Designing a minibinder against a Saccharothrix protein

Our target is a nitrile hydratase beta subunit domain-containing protein from Saccharothrix.

Target sequence: MNELDERAPKPGAQPLWTEGEFANVMHLIAKEQAPRLFAIVEEYGEREDARVAGYGLAHPHHVDVNSVEGDFHLVSQSPERARQLFGISAGSRGVRTHLVWLTNLPEGDEGEG

Starting binder sequence: GRFIMIAQAPDGSVDYMEVPIDPDQRARLREFMDSYPPSLSNIEKAATVLKILYGTDDASAFADEEINLFLIDD

Predicted structure:
């Protein structure tokens, strides 16, 4: 492939996007590729109190979960499997765990481009 | 200290669990890992680990899974 003079970088060449346009592109790409955020929530009593035990990121083929306190780290194949395994400790104390998807309000910013 | 358990399902999917352990749990896990017989089933292995970690024998979450254990030295 031959690079002609016109393709050669020039000092001060204009970028493909303005600063504002590039910021929008970066946000769109990041948002489109973001994993889904969820929490593992402990229920105390019967709907008497709740506490977030950990947060997870759901990727297409696996999930990663880390505890809020302590250093429990779990990689698993699905969010429900992760809830089950993450909750073994809670189950030994008679505490139920729940999978809670975290979403932004429906006014999302899709389509900026 | 830290302890790792890797569980593999028959379909090849894998769970990786990395947990903090206190010195008593570490000593009990080390003794178990150094001494368990080759014939110990995977569910018995998981049950022993869960007993040491959480005081429960209920290893039903790991039925039919291959269990691999690792103890991370300090």
């Amino acid at each position: 492939m031959n690079e002609l003079d016109e393709r050669a970088p020039k000092p001060g060449a204009q970028p493909l996007w303005t600063e504002g346009e590039f910021a929008n592109v970066m946000h769109l790409i990041a948002k489109e590729q973001a994993p889904r955020l969820f929490a593992i929530v402990e229920e105390y009593g019967e709907r008497e109190d709740a506490r977030v035990a950990g947060y997870g990121l759901a990727h297409p083929h696996h999930v990663d979960v880390n505890s809020v306190e302590g250093d429990f780290h779990l990689v698993s194949q699905s969010p429900e499997r992760a809830r089950q395994l993450f909750g073994i400790s809670a189950g030994s104390r008679g505490v139920r765990t729940h999978l809670v998807w975290l979403t932004n309000l429906p006014e999302g910013d899709e389509g900026e481009g | 200290g830290r302890f790792i358990m890797i569980a593999q399902a028959p379909d090849g999917s894998v769970d990786y669990m990395e947990v903090p352990i206190d010195p008593d749990q570490r000593a009990r896990l080390r003794e178990f890992m150094d001494s368990y017989p080759p014939s110990l089933s995977n569910i018995e292995k998981a049950a022993t680990v869960l007993k040491i970690l959480y005081g429960t024998d209920d290893a039903s979450a790991f039925a039919d899974e291959e269990i691999n254990l690792f103890l991370i030295d300090d």

All the structures and binding outcomes here are computed estimates, and none has been measured.

We begin with D15Y+E65D. The binder's Asp15, on its second strand, hydrogen-bonds to target Ser76 and rests against target Arg81 and Leu85. Both Asp15 and the binder's loop residue Glu65 form salt bridges with that arginine. With these replacements, predicted binding appears greatly diminished, and the binder cannot be placed reliably. A bulky, neutral tyrosine may suit this charged spot poorly, though the shorter acid at 65 could contribute. The starting design remains our best so far, the incumbent.

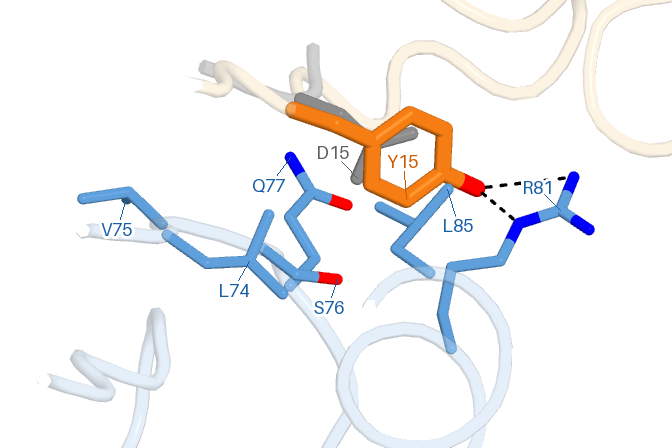
D15Y near target Ser76, Arg81 and Leu85, with the old side chain gray, the new one orange and target residues blue. These views use one predicted model apiece and draw its polar contacts as dashes; the text follows the consensus of the predictions, so the two can differ.

Next is S13Q+E18W, both on the second strand. Binder Ser13 touches target Gln77, while binder Glu18 pairs its backbone with target His73. This variant is predicted to bind about equally well. The glutamine adds a hydrogen bond to Gln77, and the tryptophan lies against target His73 and Val75. The extra contacts bring no evident gain, so we keep neither replacement.

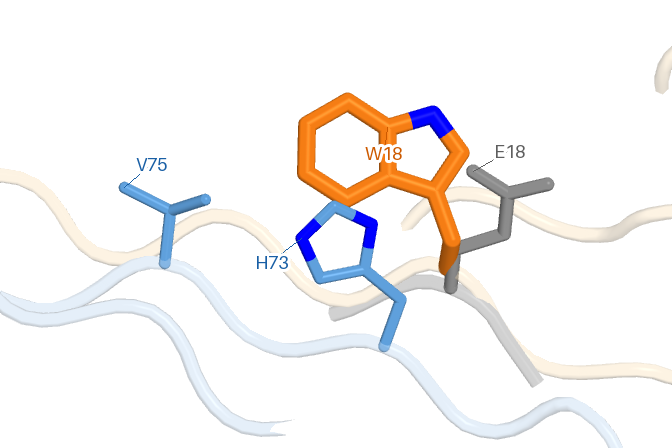
E18W beside target His73 and Val75.

Now take R2H+A61L. Binder Arg2, on the first strand, makes a salt bridge with target Asp71 and hydrogen-bonds to its backbone. Binder Ala61, in a loop, touches target Gln84 and offers a backbone hydrogen bond to target Arg81. In this variant, the modelled association is stronger than in the incumbent, and both replacements go forward. The histidine merely touches Asp71, but the leucine keeps alanine's contacts and reaches target Leu85 and Ile88. Covering that hydrophobic face of the helix is a plausible explanation, although we cannot separate the two changes.

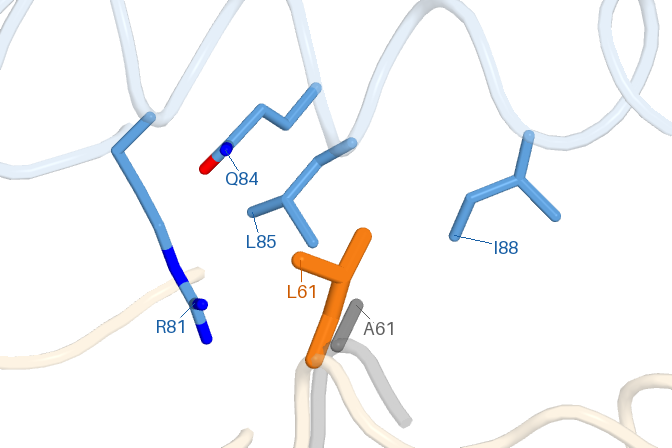
A61L with target Arg81, Gln84, Leu85 and Ile88.

From there we try E18D+P20R. Binder Glu18 has its backbone pairing with target His73, and binder Pro20, further along the strand, sits against target Asp71 and Phe72. The computed interface is plausibly more stable, and this becomes the incumbent. Asp18 preserves the pairing, and Arg20 extends it to the backbone of Asp71, which binder His2 no longer touches. Proline has no amide hydrogen to donate, so replacing it may let the strands zip together further. The shorter acid may also play a part.

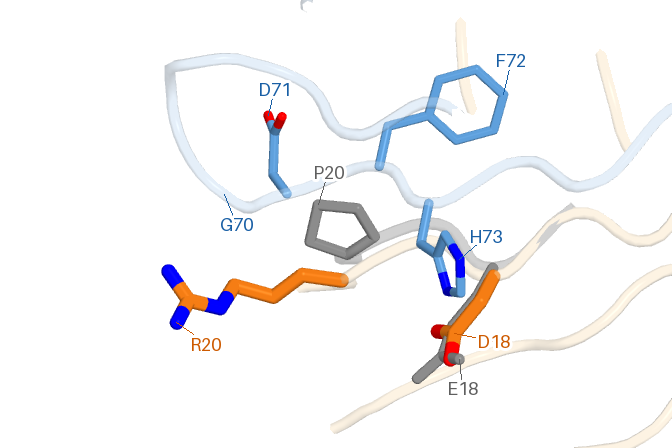
E18D+P20R alongside target Asp71, Phe72 and His73.

Consider D18V+V19E. Binder Asp18 pairs with target His73, and binder Val19 leans on target Phe72. If the binder takes on these replacements, its engagement is expected to be impaired, so the incumbent stays. Val18 keeps the pairing and adds contact with His73. Glu19 still meets Phe72, but brings a negative charge close to target Asp71, and that repulsion is a likely cost.

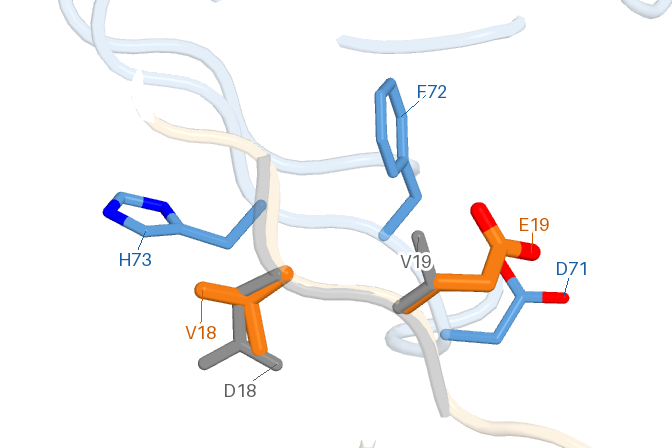
D18V+V19E opposite target Asp71, Phe72 and His73.

In Y16R+D18E, we change binder Tyr16, which both touches target Val75 and pairs with its backbone, and binder Asp18, the partner of target His73. With these in place, the target is predicted to be engaged about as well as by the incumbent, which we retain. The packing against Val75 goes, but the backbone bonds survive. That suggests these positions work mainly through their main chain.

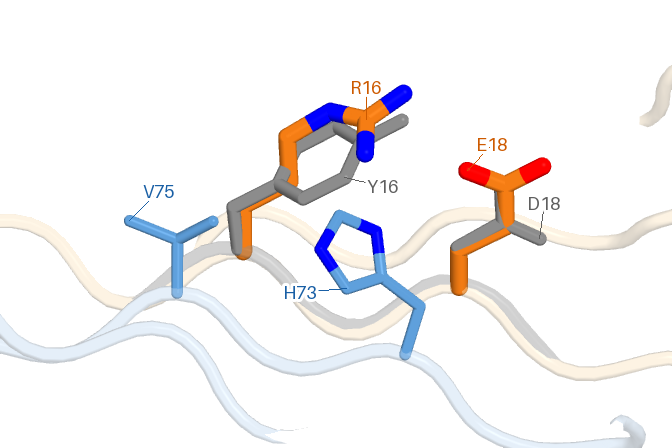
Y16R+D18E with target His73 and Val75.

Y54Q+F62M takes us away from the strand. Tyr54, on the binder's second helix, touches target Ser89, and Phe62, in a binder loop, lies against target Leu85 and Ile88. In the presence of these replacements, modelled binding appears diminished, and we drop them. Gln54 still meets Ser89 and makes a backbone hydrogen bond to target Ser92, but Met62 only grazes target Arg81 and Ile88. Losing both aromatic rings probably leaves the target helix less well covered.

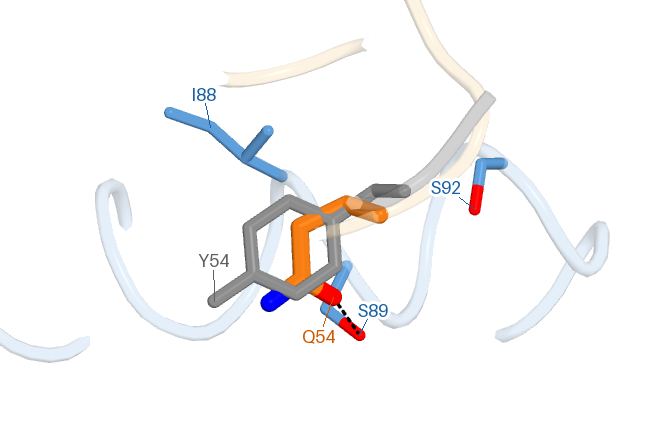
Y54Q near target Ile88, Ser89 and Ser92.

Then comes D15E+D18P. Binder Asp15 holds target Ser76, Arg81 and Leu85, and binder Asp18 pairs with target His73. This design is predicted to bind far worse, and is set aside. No dependable arrangement emerges, so we have only chemistry to go on. Proline may break the strand pairing, and glutamate may carry the charge too far out.

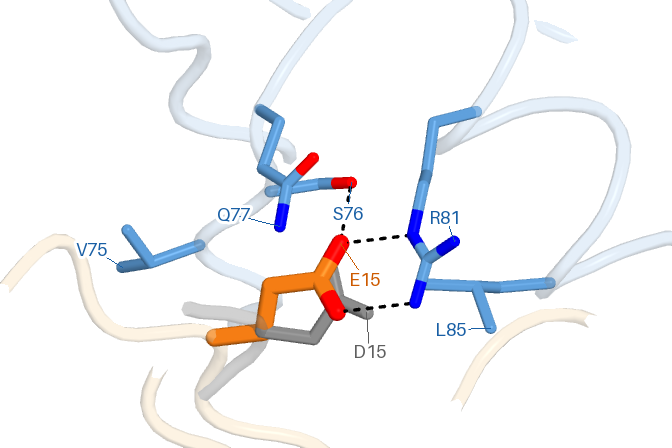
D15E among target Ser76, Gln77, Arg81 and Leu85.

D15N+L61S changes binder Asp15, the partner of target Arg81, along with binder Leu61, which covers target Gln84, Leu85 and Ile88. Here the computed association is much weaker than in the incumbent, which stands. Asn15 keeps the hydrogen bond to target Ser76 but loses the salt bridge, and Ser61 keeps only its backbone bond to Arg81. Lost charge pairing and lost hydrophobic contact could both contribute.

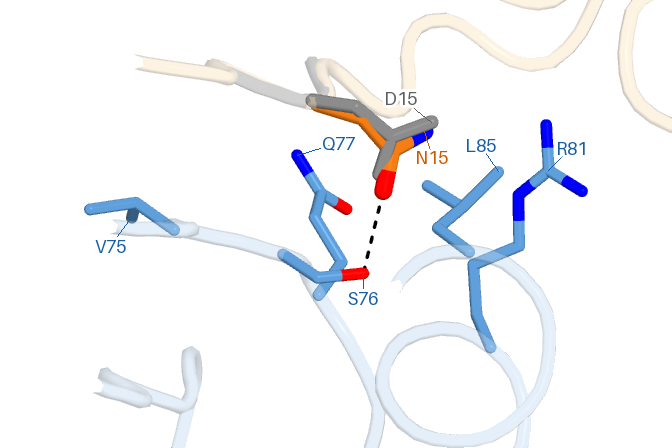
D15N with target Ser76, Arg81 and Leu85.

What about D15A+M17V? Binder Asp15 links target Ser76 and Arg81, while binder Met17, on the same strand, touches target Phe72. The predicted interface is far less stable, so neither replacement is kept. The binder's position is too uncertain to read contacts from. Alanine cannot make aspartate's polar bonds, however, and valine may lack methionine's reach.

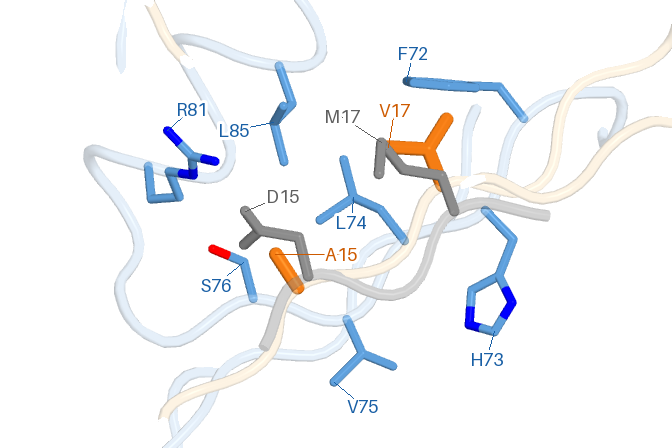
D15A+M17V facing target Phe72, Ser76, Arg81 and Leu85.

We move to D15Y+L50V. Binder Asp15 has its salt bridge to target Arg81, and Leu50, on the binder's second helix, contacts target Ile88. If the binder takes on this pair, its engagement is expected to be severely impaired, and we discard the design. We get no trustworthy placement. Tyrosine at 15 again removes the charge, and the shorter valine may fall short of Ile88.

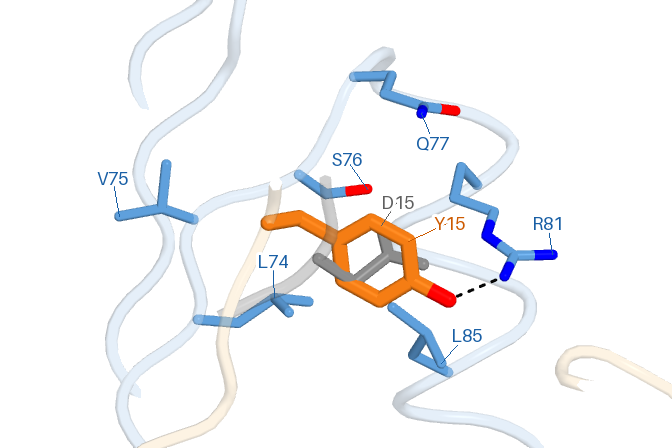
D15Y beside target Val75, Ser76, Arg81 and Leu85.

Now V19F+R20K. Binder Val19 touches target Phe72, and binder Arg20 lies against target Asp71 and pairs with its backbone. With these replacements in place, the target is predicted to be engaged better than by the incumbent, so both go forward. Phe19 and Lys20 keep the same partners, and binder Asp18 now also rests against target His73. A phenyl ring may fit Phe72 more fully than valine does, though the lysine's share is unknown.

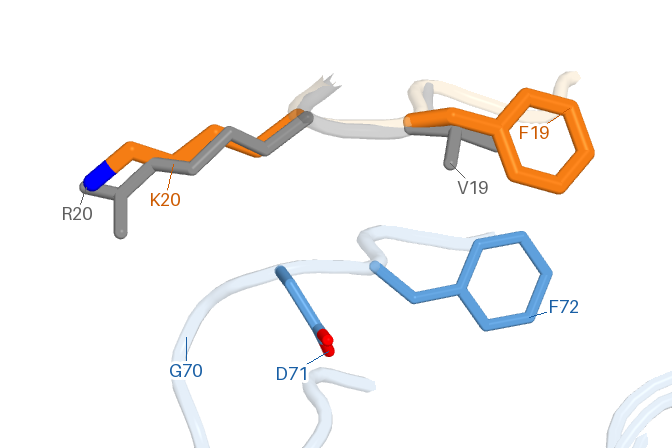
V19F+R20K next to target Gly70, Asp71 and Phe72.

Take S13Q+D15N. In the incumbent, binder Ser13 hydrogen-bonds to target Gln77, and binder Asp15 still joins target Ser76 and Arg81. In the presence of this pair, predicted binding appears diminished, and we leave the design behind. Gln13 touches Gln77 without the hydrogen bond, and Asn15 again holds Ser76 but lets go of Arg81. Since S13Q was tolerated in an earlier combination, the missing charge is the likelier cause.

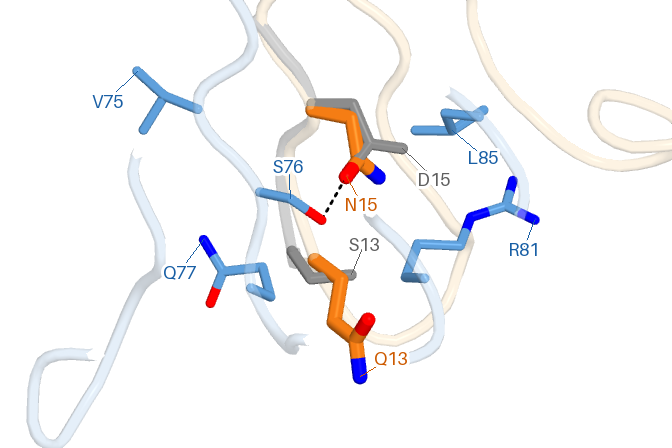
S13Q+D15N near target Ser76, Gln77 and Arg81.

M17R+L50M replaces binder Met17, against target Phe72, and binder Leu50, against target Ile88. This design is predicted to bind far worse, and the incumbent remains. No reliable bound structure is available to explain why. Arginine may push a charge into hydrophobic surroundings, although the more flexible methionine at 50 could also matter.

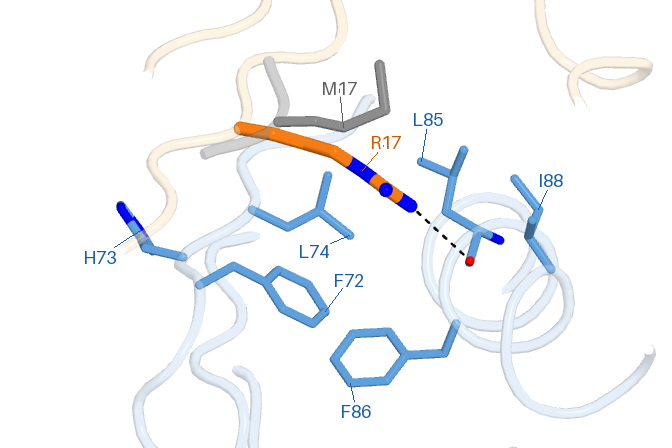
M17R with target Phe72, Leu74, Leu85 and Phe86.

In F19W+Y54N, we replace binder Phe19, on target Phe72, and binder Tyr54, now touching target Ile88 and Ser89. The modelled association is weaker than in the incumbent, which we keep. Trp19 retains Phe72 and hydrogen-bonds to the backbone of Ser89. Asn54 bonds to the backbones of Ile88 and Ser89 and touches target Gly91. But binder Asp18, Thr56 and Phe62 lose their packing against target His73, Ser92 and Ile88, respectively. The new hydrogen bonds seem not to repay the disturbed fit.

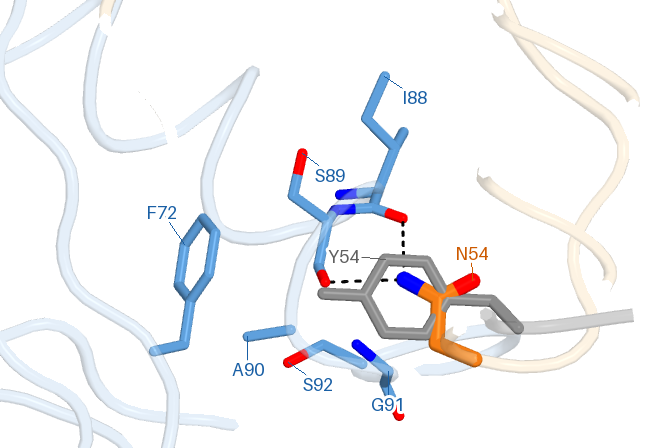
Y54N beside target Ile88, Ser89, Gly91 and Ser92.

The next design is D15K+L50F. Binder Asp15 hydrogen-bonds to target Ser76 and forms its salt bridge with target Arg81, while binder Leu50 rests on target Ile88. The computed interface is plausibly far less stable, so the incumbent stays. Lys15 loses both polar bonds and only touches target Gln77. Phe50 still meets Ile88, but binder Phe62 no longer does. Elsewhere, binder Tyr54 gains a backbone hydrogen bond to target Ser92, and binder Leu61 settles against Arg81. Reversing the charge of that arginine's partner is the likely cost, though the larger ring at 50 may also crowd its neighbors.

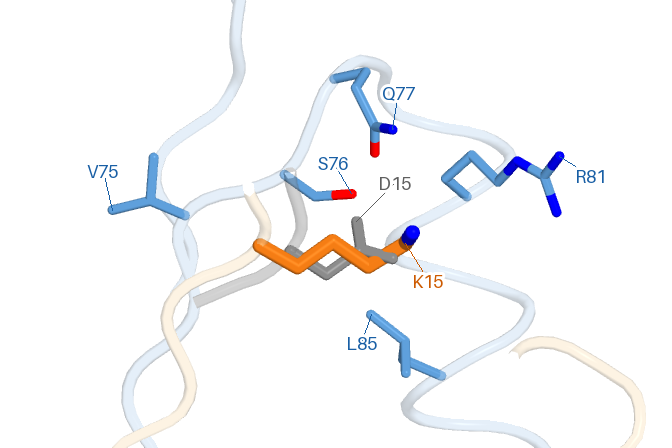
D15K near target Ser76, Gln77 and Arg81.

We turn to Y16F+E65T. Binder Tyr16 touches and pairs with target Val75, and binder Glu65 forms a salt bridge with target Arg81. If the binder takes on these replacements, its engagement is expected to be roughly preserved, and the incumbent is unchanged. Phe16 keeps just the backbone pairing, while Thr65 makes no lasting contact. The salt bridge from position 65 therefore looks dispensable, at least with Asp15 present.

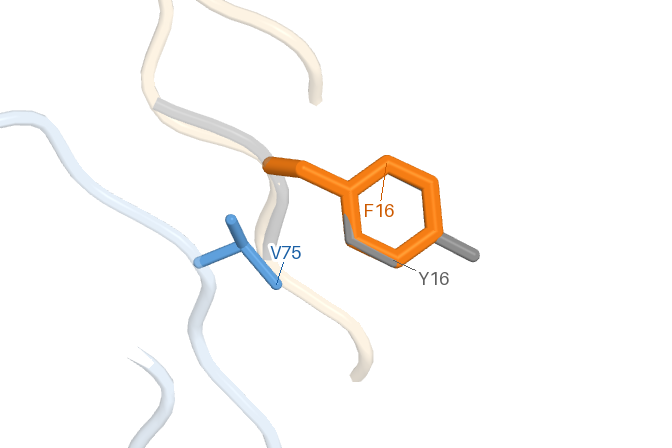
Y16F beside target Val75.

Our best design overall is therefore the one reached with V19F+R20K. Relative to the starting binder it carries R2H+E18D+V19F+P20K+A61L, and it is predicted to bind far better, with a confidently modelled interface.

Final binder sequence: GHFIMIAQAPDGSVDYMDFKIDPDQRARLREFMDSYPPSLSNIEKAATVLKILYGTDDASLFADEEINLFLIDD

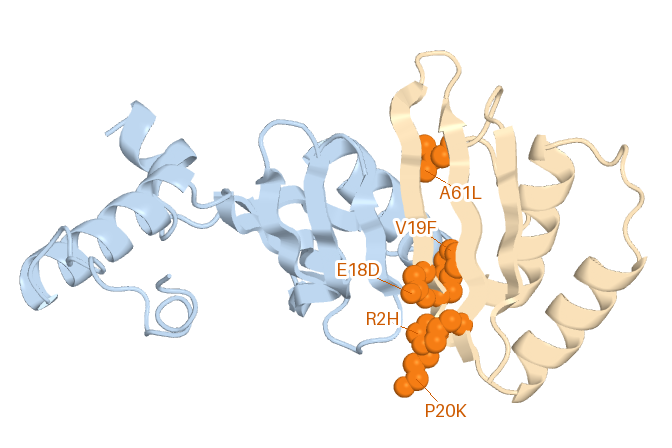
The whole final complex, with the target pale blue, the binder pale orange and the side chains that differ from the start as orange spheres.

So what does this target want from a binder? The predictions favor a strand whose backbone, at positions 16, 18 and 20, pairs with target Val75, His73 and Asp71. Several side chains seem acceptable at 16 and 18, and lysine or arginine suits 20. They favor aspartate at binder position 15, joining target Ser76 and Arg81. Every design that replaced it fared worse, although each carried a second replacement. They also favor hydrophobic cover, with binder Met17 and Phe19 on target Phe72, and binder Leu50, Tyr54, Leu61 and Phe62 along the target helix around Leu85 and Ile88.

The things to avoid, by these predictions, are proline within the paired strand, a charge at binder position 17, an acid at 19, and smaller or polar side chains in place of those covering the helix. The salt bridges from binder positions 2 and 65 look optional, and extra hydrogen bonds seem a poor trade for lost hydrophobic packing.